Changing a nanobody against a LexA-type protein, residue by residue

The target was a protein from Hyphomicrobiales bacteria that contains a LexA repressor DNA-binding domain. Its site consisted of helical surface and an adjoining loop, with charged and polar side chains surrounding a small hydrophobic patch.

The target sequence, possibly one domain of the full protein: MGLTQRQADCLRVIRERLAQSGVPPTYDEICLQLGVASKSTVARLVDALVERGHLRRMPHLARGLALAGEFSAKAEAGLSRLQERMGCSRAELVRRAVEDFVAREVQQ

The starting binder, a nanobody: QLQLVESGGGLVQAGGSLRLSCTASGSISSAGWFRQGPGKEREFVAYIDEDGSTIYYADSVKGRFTISRDNAKNTLYLQMNSLKSEDTAVYYCAAFASTYSDRPVWGKGTRVTVSS

Backbone model:
Amino acid sequence: MGLTQRQADCLRVIRERLAQSGVPPTYDEICLQLGVASKSTVARLVDALVERGHLRRMPHLARGLALAGEFSAKAEAGLSRLQERMGCSRAELVRRAVEDFVAREVQQ
Amino acid sequence: QLQLVESGGGLVQAGGSLRLSCTASGSISSAGWFRQGPGKEREFVAYIDEDGSTIYYADSVKGRFTISRDNAKNTLYLQMNSLKSEDTAVYYCAAFASTYSDRPVWGKGTRVTVSS
């Protein structure tokens, strides 16, 4: 599904900031970095990206934007705790979880 | 009404340095520098938040340009080192007023020309 140029630019800015620091940008930062007219324009771009499944917005966090298409925020937090506790990579945990689920469901 | 005035532009040889200033008529919060080269759209250069703790640069200037601010003087700076011909542009500052504002205020720009 195609994004408009401004929507794609907005998503790119958010991706780059998350990749560099792990901290999503605020609407002020997006507004200035994209050079769009207002924070209200940023809000509409973000809304469109959330509706199209590219972003999630976590309403109780000061910097609550995250990339979609991965697991829920709750699941991501759980994976992080398990990585620390078990000493496994995220990829290994995901692989095990999928294999275990499939094995159980195929047995039915 | 918040007003922003850029200064410090001029002609400089490639490899040289310039320091731009942006003086605001009142307190500013989030702010940035932008530029528009001949025949090009305006592009982002650098961003700084209110207390200077969050700073971000366009890849094309990273390592060569430094944004800073002096809140006591309501002034934003851009130190430009190792200048290249592609840095030739009109440079603009933009900022949000410290009171809530939906739209940033823009300066009128200062011209920087880098000769080879």

Numbering runs sequentially along each chain, without an antibody scheme. All structures and shifts in binding described here came from a model's predictions, and none was measured.

At the start, the binder's Phe34, Tyr47, Phe96 and Pro104 gathered around target Leu32. Binder Phe44 and Tyr56 lay against target Gln33, while binder residues 100 to 103 ran alongside the target's Ala37 to Ser40. Each mutant was made from, and compared with, the working design, meaning the best sequence up to that point.

The first mutant combined Tyr100→Phe and Pro104→His. The tyrosine had rested against target Lys39, and the proline against target Cys31 and Leu32. The modelled interface deteriorated sharply, and the binder could no longer be placed reliably. Histidine may have been too bulky for the proline's spot, though its effect could not be separated from the loss of the tyrosine hydroxyl.

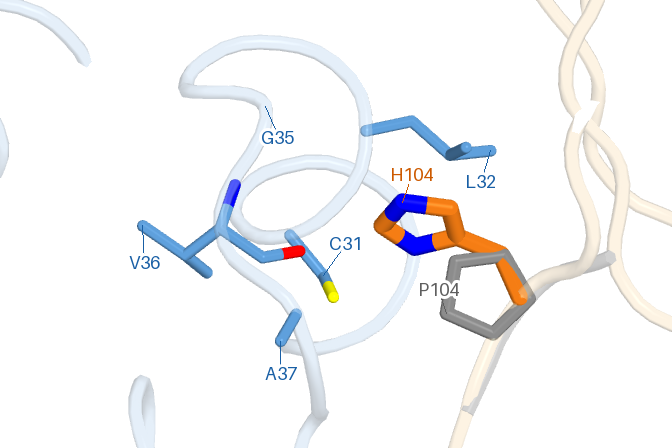
Binder Pro104→His, with the old side chain in gray, the new one in orange, and target Cys31, Leu32, Gly35, Val36 and Ala37 in blue. Only one of the repeated predictions is pictured each time, with dashes for its possible hydrogen bonds; some don't hold up in repeat predictions, and the text doesn't count them.

Pro104→Lys changed only the proline that sat on target Cys31 and Leu32. It was predicted to weaken binding. The lysine still touched Leu32 and hydrogen-bonded to the backbone of target Val36, but it gave up Cys31, and neighboring binder Arg103 came away from target Ala37 and Ser38. A long, charged side chain probably disturbed the local fit by more than its hydrogen bond repaid.

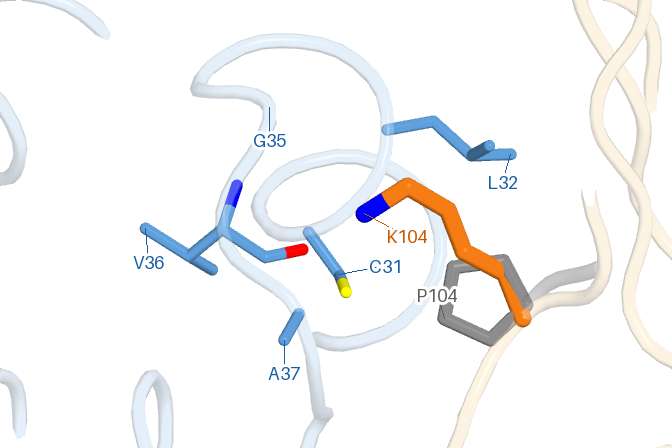
Binder Pro104→Lys beside target Cys31, Leu32 and Gly35 to Ala37.

Next came Phe96→Leu with Asp102→Asn. The phenylalanine had nestled among target Asp28, Cys31, Leu32 and Lys39. The aspartate had paired backbone to backbone with Lys39 and hydrogen-bonded to both the backbone and side chain of target Ser40. Predicted binding weakened greatly, leaving no dependable arrangement of the complex. Leucine lacks the broad aromatic face and asparagine lacks the charge, and either loss could have been responsible.

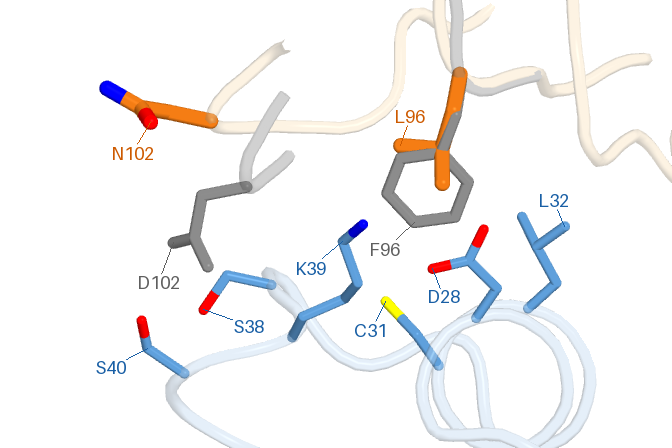
Binder Phe96→Leu and Asp102→Asn, overlaid on the earlier design's pose, with target Asp28, Cys31, Leu32 and Ser38 to Ser40.

Ser30→Ala removed the hydroxyl from a serine that touched and hydrogen-bonded to target Asp28. The modelled interface deteriorated, and the binder's position became uncertain. Alanine presumably surrendered the polar contact while being too short to offer anything in exchange.

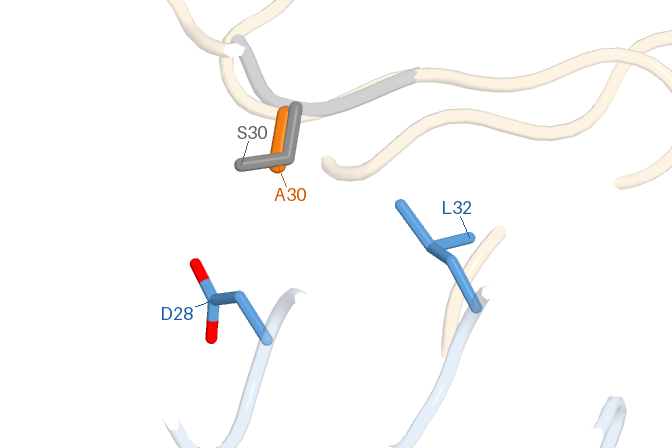
Binder Ser30→Ala near target Asp28 and Leu32.

Asp49→Ser and Thr99→Ser together altered residues that had no consistent contact with the target. The modelled interface improved, and this mutant became the working design. Ser49 remained out of steady contact, but the backbone of Ser99 formed a hydrogen bond to target Lys39. Some packing was lost, between binder Ser30 and target Asp28 and between binder Pro104 and target Cys31. Dropping threonine's methyl branch may have let the loop settle toward Lys39, though this pair alone could not show which change mattered.

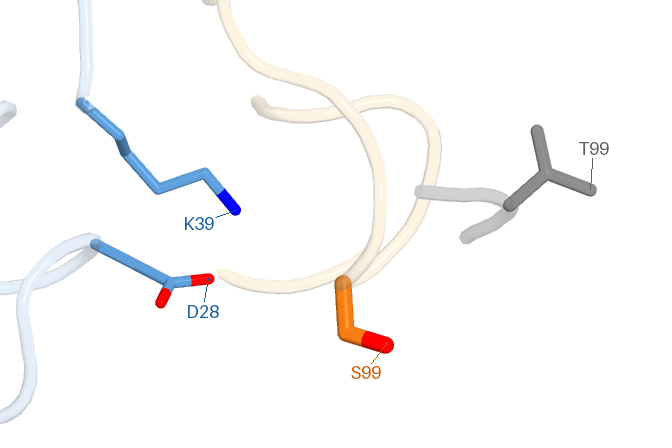
Binder Thr99→Ser with target Asp28 and Lys39, the old binder superimposed on the new pose.

Asp102→Leu put a hydrophobic side chain in place of the aspartate bonded to target Lys39 and Ser40. The change was predicted to weaken binding severely, and no trustworthy pose emerged. Leucine branches much as aspartate does, but its side chain cannot accept hydrogen bonds, which suggested that shape alone was not enough here.

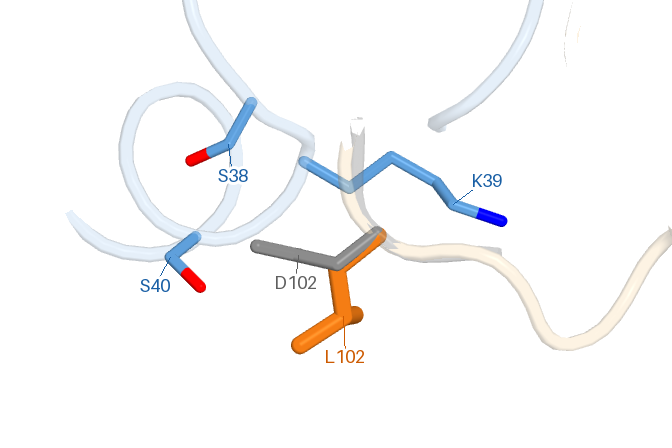
Binder Asp102→Leu facing target Ser38, Lys39 and Ser40.

Asp102→Gly took away that same Ser40-bonding side chain altogether. Again the modelled interface deteriorated badly, with the binder's placement unresolved. Glycine could in principle have kept the backbone bond to target Lys39, so the likely costs were the missing carboxylate and a floppier loop.

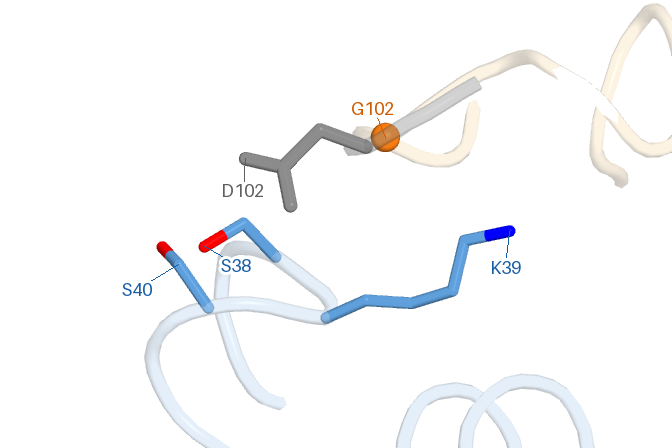
Binder Asp102→Gly alongside target Ser38, Lys39 and Ser40.

Phe96→Glu swapped an acid for the ring lying among target Asp28, Cys31, Leu32 and Lys39. A large drop in predicted binding followed, and the model found no convincing way to seat the binder. Although glutamate might have paired with Lys39, it would also have brought negative charge near Asp28 and left the hydrophobic patch poorly covered.

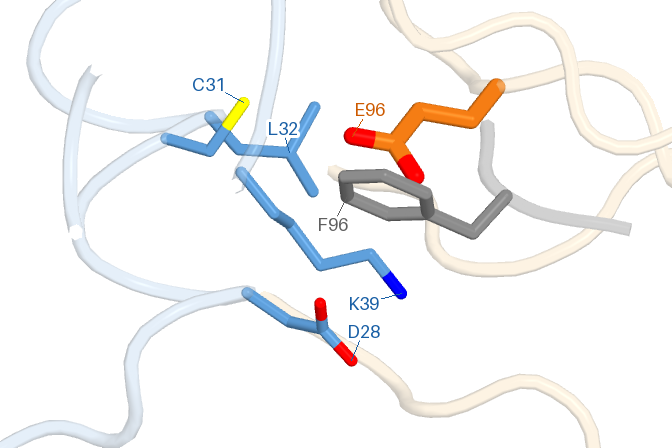
Binder Phe96→Glu among target Asp28, Cys31, Leu32 and Lys39.

Ser99→Thr restored the original residue where serine's backbone had bonded to target Lys39, while keeping binder Ser49. The modelled interface deteriorated. Threonine made no lasting target contact, although binder Pro104 regained target Cys31. This reversal isolated position 99 and showed that serine had contributed to the earlier gain, plausibly because an unbranched side chain made the backbone bond easier to form.

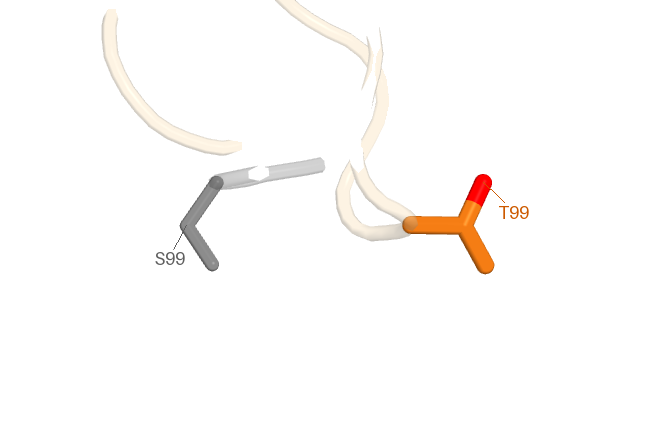
Binder Ser99→Thr, the old binder superimposed on the new pose, with no target residue near enough to draw.

Phe96→Tyr added just a hydroxyl to the ring that touched target Asp28, Cys31, Leu32 and Lys39. Binding was predicted to weaken greatly. The tyrosine kept Asp28, Leu32 and Lys39 but lost Cys31, suggesting a snug, nonpolar spot with little tolerance for an extra oxygen at the ring's tip.

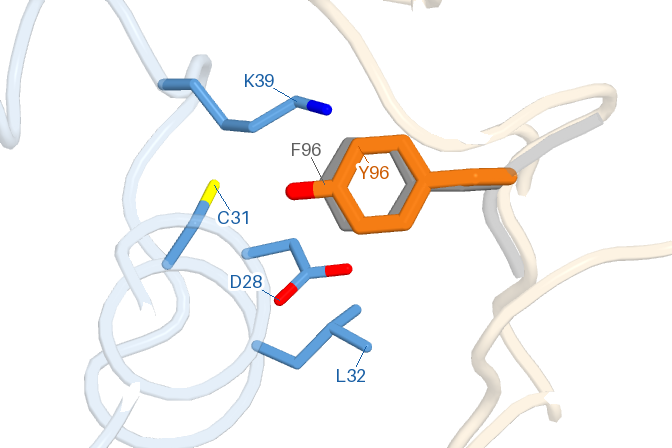
Binder Phe96→Tyr with target Asp28, Cys31, Leu32 and Lys39.

Tyr47→Arg was paired with Ser101→Arg. In the working design, the tyrosine lay against target Glu29 and Leu32 and hydrogen-bonded to Glu29, while the serine's backbone bonded to target Lys39. The modelled interface deteriorated steeply, to the point that new contacts could not be assigned. Repulsion from target Arg17 or Lys39 was a possible cause, as was crowding, but neither arginine could be singled out.

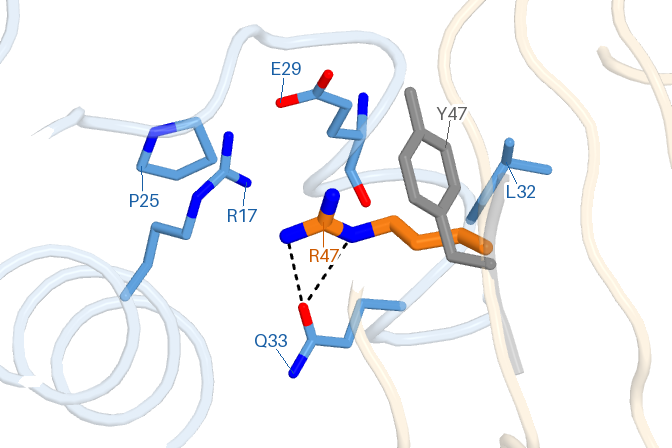
Binder Tyr47→Arg near target Arg17, Pro25, Glu29, Leu32 and Gln33.

Tyr47→Gln replaced the same ring, on target Glu29 and Leu32, with a neutral amide. This was predicted to strengthen binding, and it was carried forward. The glutamine stayed against Glu29 and hydrogen-bonded to target Arg17. Elsewhere, binder Ser30 recovered its packing with target Asp28, and binder Thr54 met target Arg63. An amide can both donate and accept hydrogen bonds, which probably suited a position flanked by opposite charges.

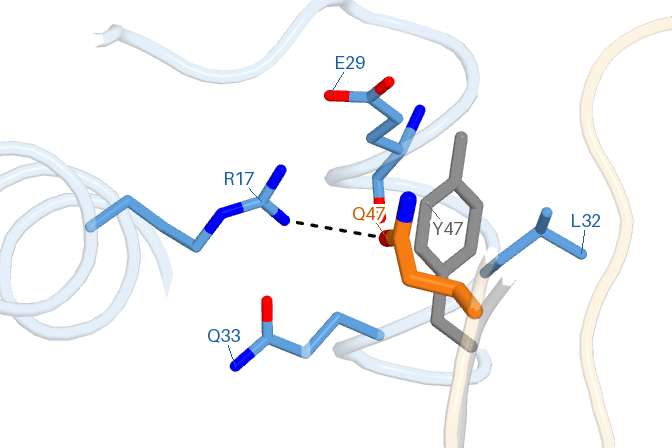
Binder Tyr47→Gln near target Arg17, Glu29, Leu32 and Gln33.

Another mutant joined Phe96→Asn to Asp102→Leu, changing both the ring on the target's Cys31 and Leu32 patch and the acid bonded to target Lys39 and Ser40. The modelled interface deteriorated drastically and had no settled geometry. That agreed with earlier results at both positions, and Asp102→Leu had already been very damaging alone.

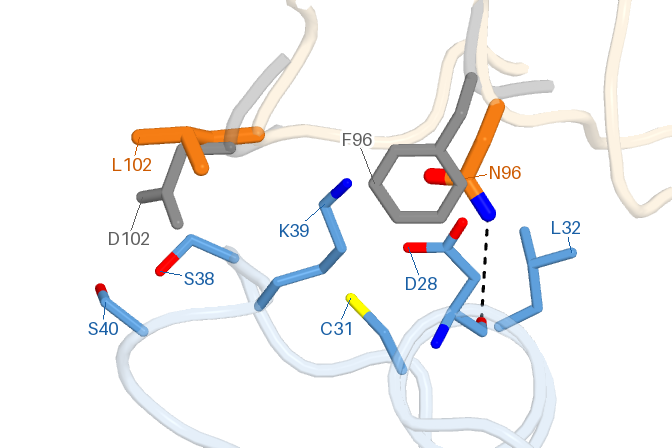
Binder Phe96→Asn and Asp102→Leu with target Asp28, Cys31, Leu32 and Ser38 to Ser40.

Pro104→Ala trimmed the proline, which by then leaned only on target Leu32. Predicted binding was essentially unchanged, and the working design kept its proline. Alanine merely grazed Leu32, while binder Arg103 gained a hydrogen bond to the backbone of target Ala37. The proline ring therefore seemed dispensable, provided its replacement was small.

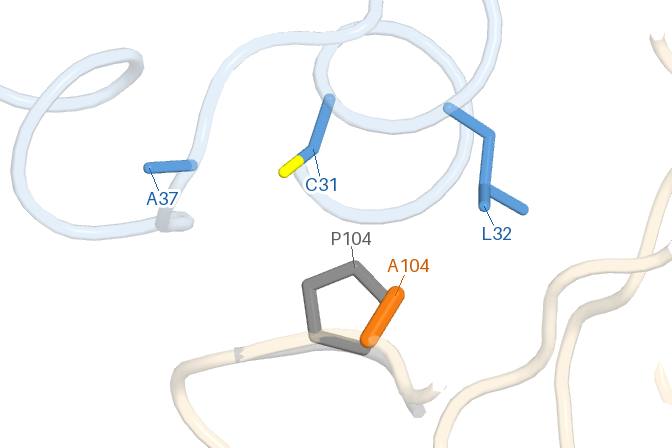
Binder Pro104→Ala beside target Cys31, Leu32 and Ala37.

Ser30→Leu came with Tyr100→Asn. The serine had been sitting against target Asp28, and the tyrosine was now only brushing target Lys39. The modelled interface improved, and both changes entered the working design. Leu30 reached across target Asp28, Glu29 and Leu32, whereas Asn100 stayed at the fringe of Lys39. Binder Phe34 picked up target Gln33 and Gly35, binder Arg42 hydrogen-bonded to the Gly35 backbone, and binder Thr54 let go of target Arg63. Leucine may have supplied the packing that alanine was too short to make, although neither change was tested alone.

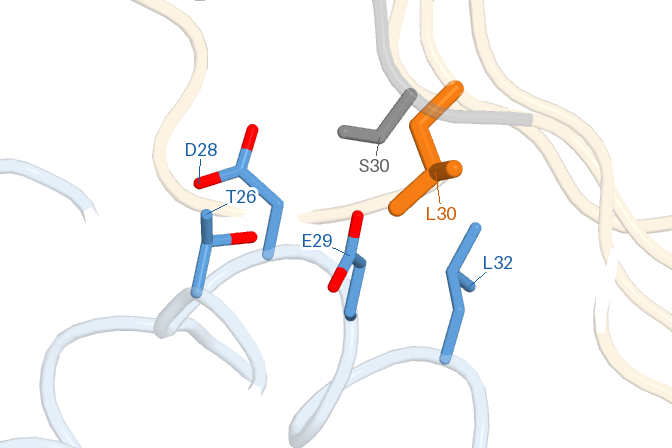
Binder Ser30→Leu with target Thr26, Asp28, Glu29 and Leu32.

Ala31→Val and Tyr56→Trp enlarged an alanine in faint contact with target Leu32 and a tyrosine lying on target Arg17, Gln20 and Gln33. Together they were predicted to weaken binding. Valine still only skimmed Leu32, and tryptophan kept Arg17 and Gln20 but traded Gln33 for target Glu16. Binder Lys62 gained a hydrogen bond to Gln20, while binder Phe34 lost Gln33 and binder Trp106 lost target Gly35. The added bulk at either position may have tilted the binder away from that part of the site.

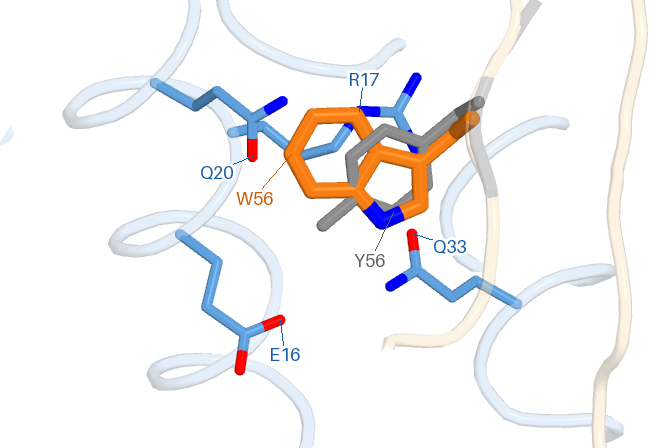
Binder Tyr56→Trp against target Glu16, Arg17, Gln20 and Gln33.

Asn100→Ser and Ser101→Asp changed neighbors of target Lys39, which the asparagine touched lightly and the serine bonded through its backbone. The modelled interface held about steady, so neither change was kept. Both new residues made the same contacts as the old ones, and the aspartate showed no salt bridge to the lysine. The backbone's path appeared to matter more here than the choice among these small polar side chains.

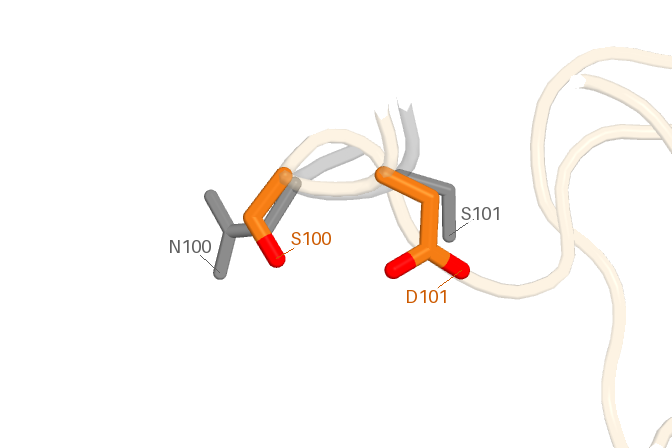
Binder Asn100→Ser and Ser101→Asp, with no target residue close enough to be shown.

The best design overall carried Ser30→Leu, Tyr47→Gln, Asp49→Ser, Thr99→Ser and Tyr100→Asn. Its interface was modelled with confidence and was greatly improved over the starting one.

Its sequence: QLQLVESGGGLVQAGGSLRLSCTASGSISLAGWFRQGPGKEREFVAQISEDGSTIYYADSVKGRFTISRDNAKNTLYLQMNSLKSEDTAVYYCAAFASSNSDRPVWGKGTRVTVSS

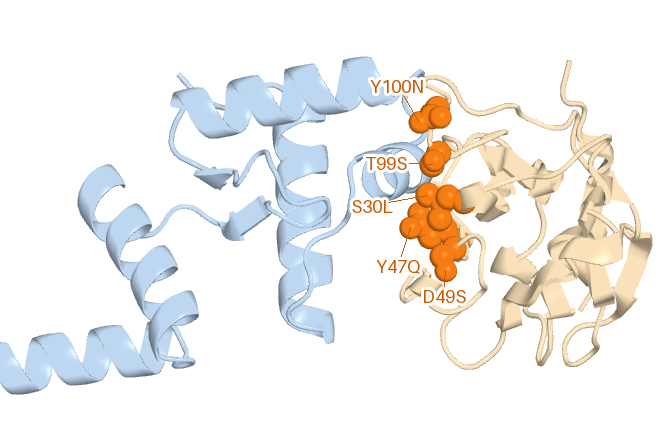
The whole final complex, with the target in pale blue, the binder in pale orange and the side chains that differ from the start as orange spheres.

Taken together, the predictions favored a binder that covered target Leu32 and its neighbors with nonpolar side chains, here Leu30, Phe34, Phe44, Phe96 and Pro104. Binder position 96 did best as phenylalanine, and position 104 suited something compact, either proline or alanine. Along target Lys39 and Ser40, the predictions favored backbone hydrogen bonds from binder positions 99, 101 and 102, with serine at 99 and an aspartate at 102 to engage Ser40. Between target Arg17 and Glu29, they preferred a neutral glutamine at binder position 47, with binder Tyr56 spanning target Arg17, Gln20 and Gln33.

The binder changes that the predictions argued against were polar or charged groups at 96, loss of the carboxylate at 102, alanine at 30, threonine at 99 and a long, charged side chain at 104. Arginines at 47 and 101, and extra bulk at 31 and 56, were also disfavored, though each of those was tested only as a pair.